# Shaping a minibinder against a homing endonuclease

Our target is a homing endonuclease from Caudoviricetes, or possibly one domain of it: MNIFVTSNDPFESARYLDDKRVNKMILESVQMLSTALILKGVDAPVKMSHVNHPCSIWVRSTRENYLWLCDHLEGLLNEKYNRYQKDHSYRQHLTYLREQSKNIPSLYLTPFVNCAANKEHNLNFHNVKSVPLAYKRYLLERWKRDNQKPTRYKQLIELDKISF

Our starting design is a minibinder of 79 residues: NDEERERALERAERYQEQLMRELRRNIEPASERLRRIQYRLSSLLSAAYEAAERGDEPEEVYREFRREARRVVEDAIRQ

Let's walk across the site. One target helix presents E64, L67, W68 and D71, with N8 and P10 nearby. A loop carries Y108 and L109, and another patch holds K129, S130, L133 and R137. The starting binder meets the target mainly through its second helix.

Every structure and outcome here is computed, and none is confirmed by experiment. Each candidate makes one or two swaps in the best design so far, which I'll call the template.

## Around target D71 and K129

Owing to the swap Y39N, in the binder's second helix, the complex is predicted to weaken. The tyrosine rests against target D9, P10, W68 and D71, and hydrogen bonds to D71. With asparagine, the binder can't be placed reliably. Asparagine can form hydrogen bonds too, but it probably lacks the reach and the broad ring to cover this patch. We keep the tyrosine.

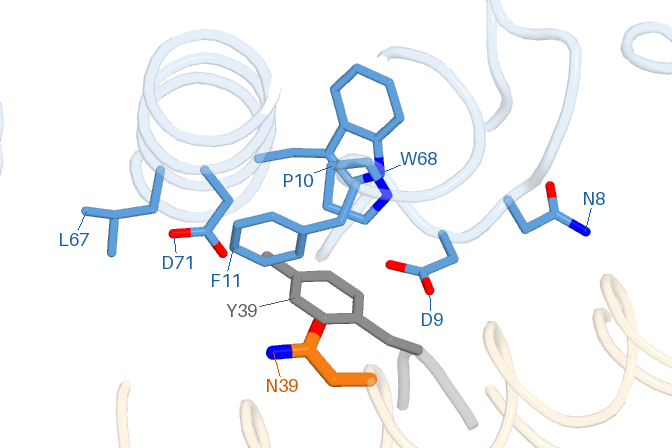
Y39N beside target P10, W68 and D71, with the old side chain gray, the new one orange and target residues blue. Here and below, any dashes link polar atoms that lie close in one sampled model; the description keeps to bonds found in a majority of the models.

When you put Y39E into the binder, predicted affinity falls. Again there is no trustworthy pose to inspect. Both replacements remove the ring, which is the likely shared cost, and glutamate would also bring a negative charge toward target D9 and D71.

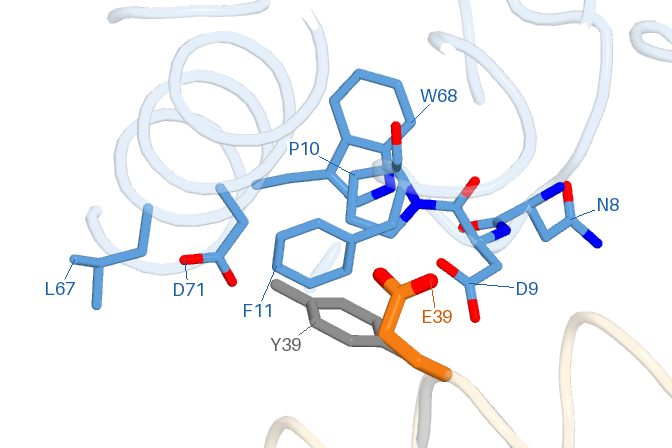
Y39E laid onto the template's pose, near target D9, P10, W68 and D71.

Now we evaluate E6H, in the first helix. This candidate is predicted to bind about as strongly as the template. The salt bridge to target K129 disappears, histidine finds no lasting partner, and binder E50 stops packing against target K136. Those contacts seem dispensable, but with nothing gained, the template stays.

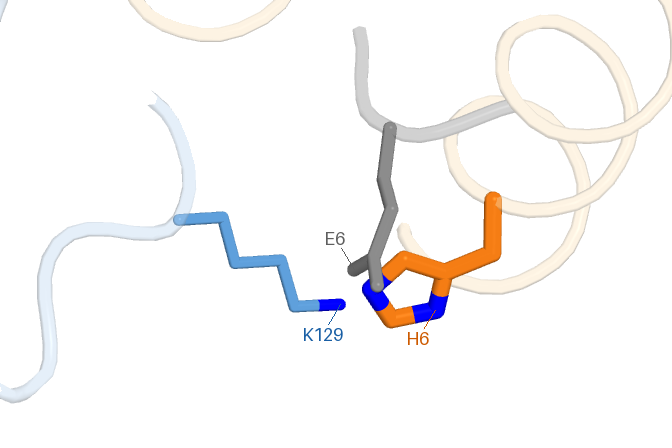
E6H with target K129.

With R35G, back in the second helix, the modelled complex weakens. The arginine lies against target L67 and forms a salt bridge with D71, despite the positive target R98 close by. Glycine offers no side chain for either contact and tends to loosen helices. Either effect could matter, but the new pose is too uncertain to say.

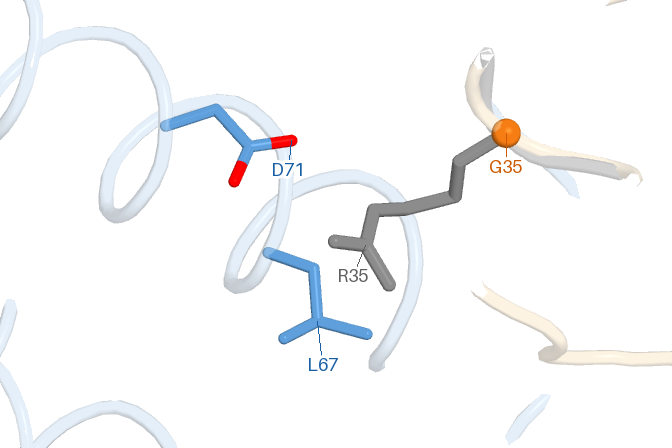
R35G laid onto the template's pose, with target L67 and D71.

Put R35H in instead, and predicted affinity also falls, again without a dependable pose. Histidine is shorter than arginine and mostly uncharged, so simply having a side chain appears insufficient. Both results suggest that the long, positive reach toward target D71 matters, and R35 stays.

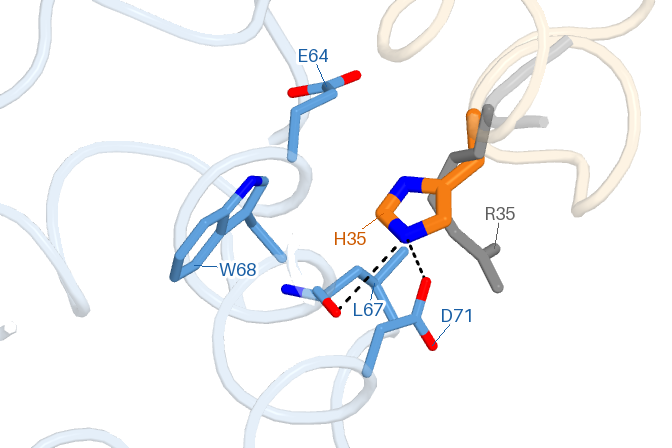
R35H among target E64, L67, W68 and D71.

## The target's Y108 loop and the binder positions around it

Next we evaluate A30G, in the binder's loop, together with Q38Y, in its second helix. This candidate is predicted to bind far more strongly than the template. Where alanine has no regular partner, G30 makes a backbone hydrogen bond to target E64. Y38 keeps the glutamine's contact with target L109 and adds N8.

The pose shifts too: binder E10 meets target K129, R24 meets Y108, and S42 meets D9, while binder Y39 and E50 stop packing against W68 and K136, respectively. A more flexible loop and a broader side chain could each help, and we can't divide the credit. Both swaps enter the template.

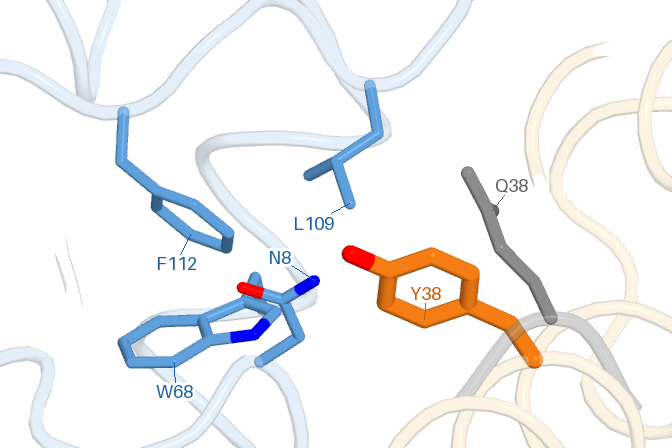
Q38Y with target N8, W68, L109 and F112.

Owing to L23A, in the first helix, the predicted complex weakens greatly. Neither residue holds a contact with the target. Elsewhere, binder Y38 gains target F112 and binder R35 moves away from R98, which hardly explains a loss. Perhaps the leucine supports the binder's own fold. We keep it.

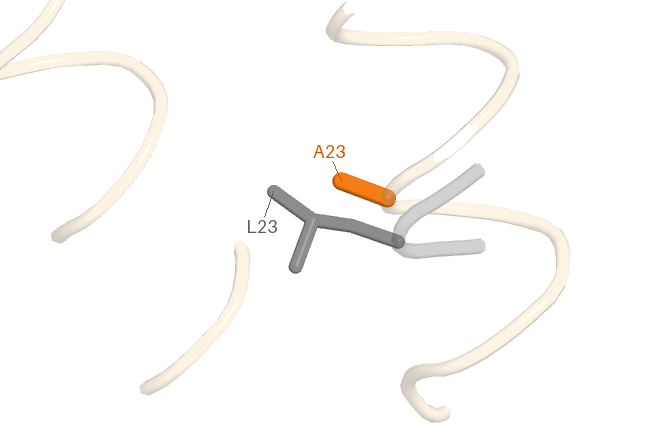
L23A, with no target residue close enough to draw.

When you put L34A into the second helix, predicted affinity rises sharply. This position also has no consistent target contact, before or after, yet the binder repositions. Its E17 hydrogen bonds to target Y108, and both E17 and M20 settle against that tyrosine. In exchange, binder E10, R24 and Y38 give up their packing against K129, Y108 and N8, respectively.

My inference is that the smaller side chain lets the helices sit differently against the target loop. Notice that the same leucine-to-alanine swap has opposite effects at two positions. L34A joins the template.

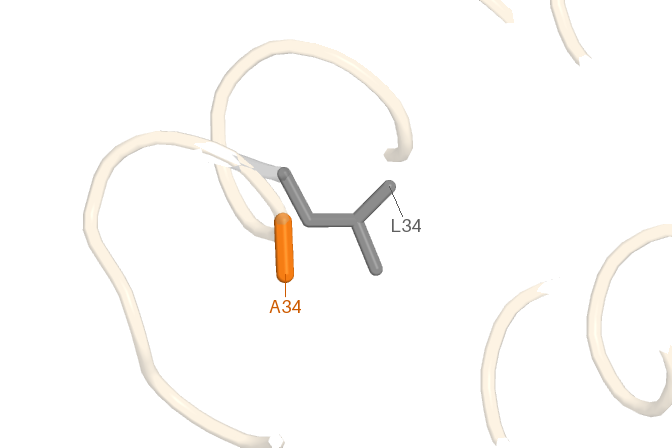
L34A, with no target residue within drawing range.

We evaluate M20E, in the first helix, and this candidate is expected to bind far more weakly. Methionine lies against target Y108, whereas glutamate has no stable partner. The pose moves, binder E17 and R21 also lose Y108, and binder R36 picks up target F11 and E74. A charged group seems a poor substitute for a flexible, greasy one beside that ring.

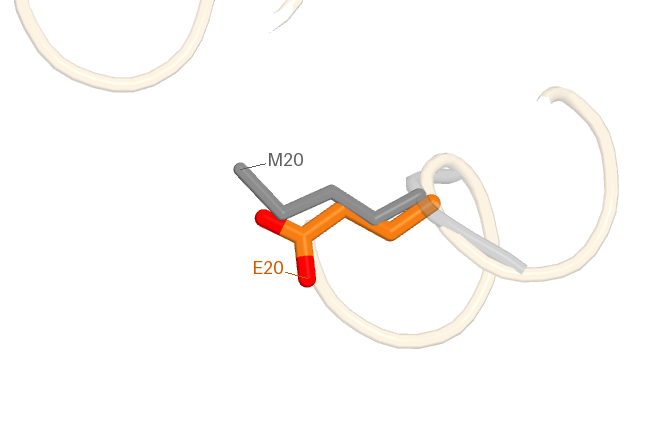
M20E, with the old binder laid onto the new pose and no target residue near enough to draw.

With R21K, one position along, the modelled complex holds about as before. Arginine both touches target Y108 and hydrogen bonds to it, while lysine keeps only the packing. That hydrogen bond therefore looks optional, provided a long side chain remains. The template keeps R21.

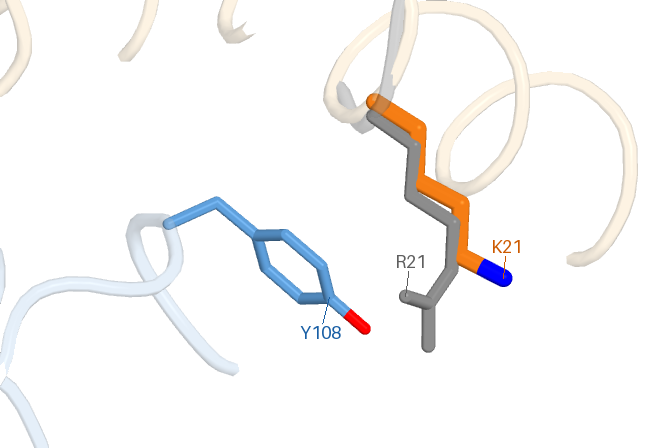
R21K beside target Y108.

## Across the site, from target E64 to R137

When you put G30E into the binder's loop and Y49S into its second helix, predicted affinity drops steeply. Position 30 goes from grazing target E64 and L67 to grazing R63. Y49 leans on target K129 and S130, and the small serine loses both. Binder E17, R21 and R24 also lose interactions with the Y108 loop, although E50 gains a salt bridge to target K136. The missing ring, a less flexible binder loop, or both could be responsible. Neither swap is kept.

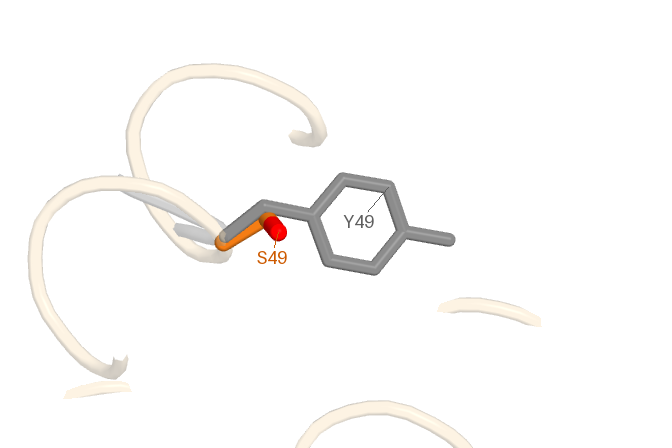
Y49S, with the old binder laid onto the new pose and no target residue in drawing range.

Let's evaluate Y38K. This candidate is predicted to bind far more weakly than the template, where the tyrosine now nestles against target E64, Y108 and L109. You might expect lysine to pair with E64, but it makes no persistent contact. The binder shifts, and its E17 and M20 leave Y108. This suggests the ring matters in the present template, though it doesn't tell us how the earlier gain was shared with A30G.

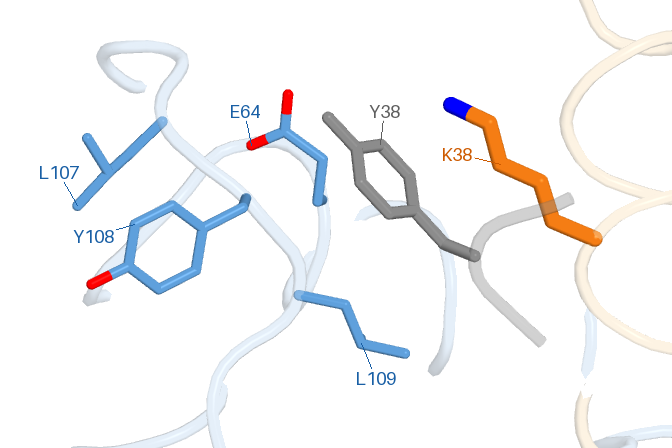
Y38K with target E64, L107, Y108 and L109.

Owing to P29I in the loop and R35L in the second helix, the computed complex becomes much weaker. Proline just brushes target E64 and S106, and isoleucine holds neither. L35 preserves the contact with target L67 and removes the like charge near R98, but gives up the salt bridge to D71. The pose shifts, separating binder E17 from Y108 and breaking binder S46's hydrogen bond to N8. Losing the bridge fits our other results at position 35, but the proline swap may contribute too.

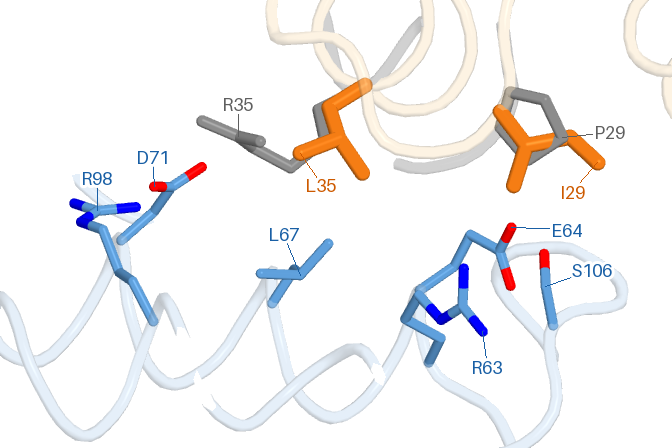
R35L and P29I with target E64, L67, D71, R98 and S106.

Put Y49E alone into the binder, and predicted affinity falls a long way. Glutamate could in principle pair with target K129, yet it finds no lasting contact, and the packing against K129 and S130 is gone. Farther off, binder E17 and R24 lose hydrogen bonds to the Y108 loop. With position 49 now isolated, the likeliest reading is that this patch wants the tyrosine's broad surface, which serine also lacks.

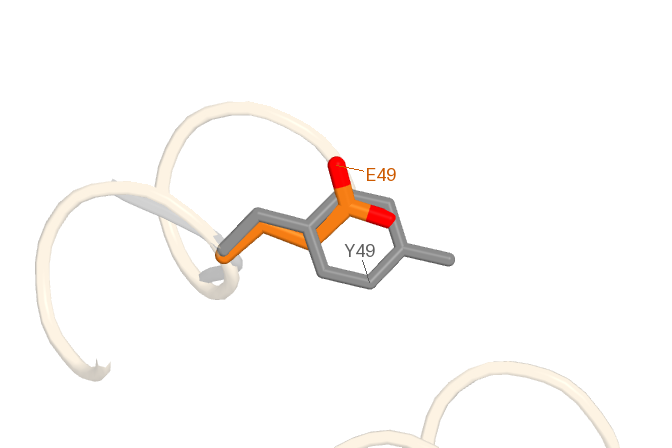
Y49E, with the old binder laid onto the new pose and no target residue close enough to show.

We evaluate the neighboring swap, E50Q, and this candidate is expected to bind about as well as the template. Glutamine reproduces the hydrogen bond to target S130 and the packing against S130 and L133. Meanwhile, binder S46 switches its hydrogen bond from target N8 to S130. Shape and polarity apparently count for more than charge at position 50. We stay with E50.

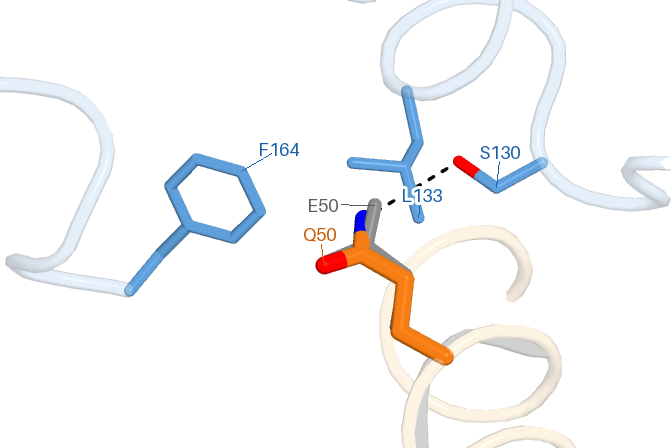
E50Q with target S130, L133 and F164.

With E53M, a turn farther along the helix, the predicted complex weakens severely. Glutamate forms a salt bridge with target R137, while neutral methionine only skims S163 and F164. The binder shifts and gains contacts with target F11, E12 and K136, but its E17 and M20 come away from Y108. The bridge may help hold the whole binder in register, and E53 stays.

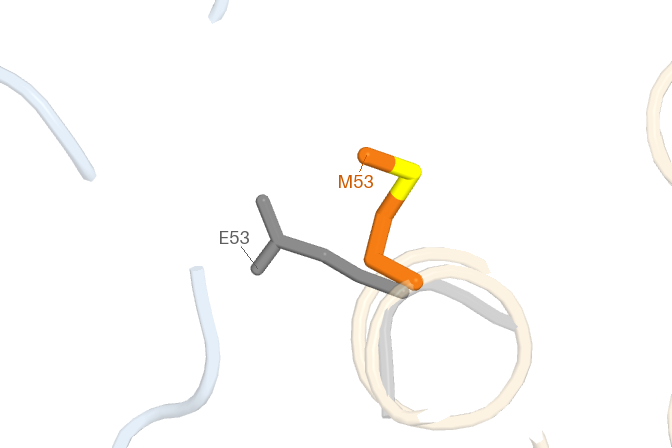
E53M, with the old binder laid onto the new pose and no target residue near enough to show.

## Between target N8 and L109

When you put S42H into the middle of the second helix, predicted affinity rises. Serine touches target N8 and hydrogen bonds to it. Histidine stays against N8, with a backbone hydrogen bond, and also reaches target L109, packing there and hydrogen bonding to its backbone. The larger, polar ring plausibly helps by spanning these two target loops. This swap is carried forward.

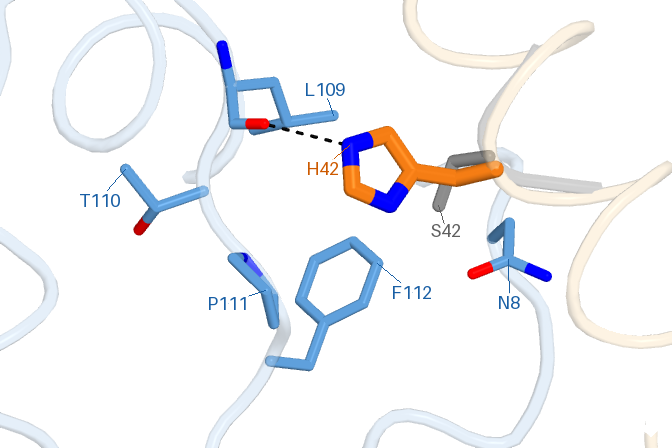
S42H with target N8, L109, T110, P111 and F112.

## The whole interface

The best design combines A30G, L34A, Q38Y and S42H. It has a confidently modelled interface and is predicted to bind far more strongly than the start. Here is its sequence: NDEERERALERAERYQEQLMRELRRNIEPGSERARRIYYRLHSLLSAAYEAAERGDEPEEVYREFRREARRVVEDAIRQ

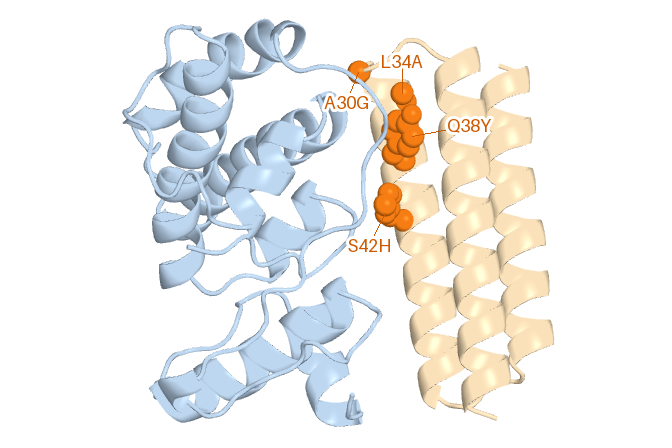
The final complex, with the target pale blue, the binder pale orange and side chains that differ from the start as orange spheres.

So what does this target want? Along the binder's second helix, the predictions favor rings. Binder Y38 lies against target E64, Y108 and L109. Binder Y39 covers P10, W68 and L109 and hydrogen bonds to D71. Binder H42 spans N8 and L109, and binder Y49 rests on K129 and S130. Flanking these, the predictions favor complementary charges, with binder R35 facing target D71 and binder E53 facing target R137.

On the first helix, they favor a nonpolar M20 against target Y108, accompanied by binder E17 and R21. There is some latitude: position 21 accepts lysine, position 50 accepts glutamine, and position 6 accepts histidine in the starting design. Away from direct contact, they favor leucine at 23 and the smaller alanine at 34. The loop keeps P29 and G30, although neither is tested alone.

Finally, the predictions argue against trading the interface tyrosines for small or charged residues, neutralizing position 35 or 53, or putting an acid at 20. Several unfavorable swaps also disturb distant contacts with target Y108, so judge each swap by what happens across the whole modelled interface.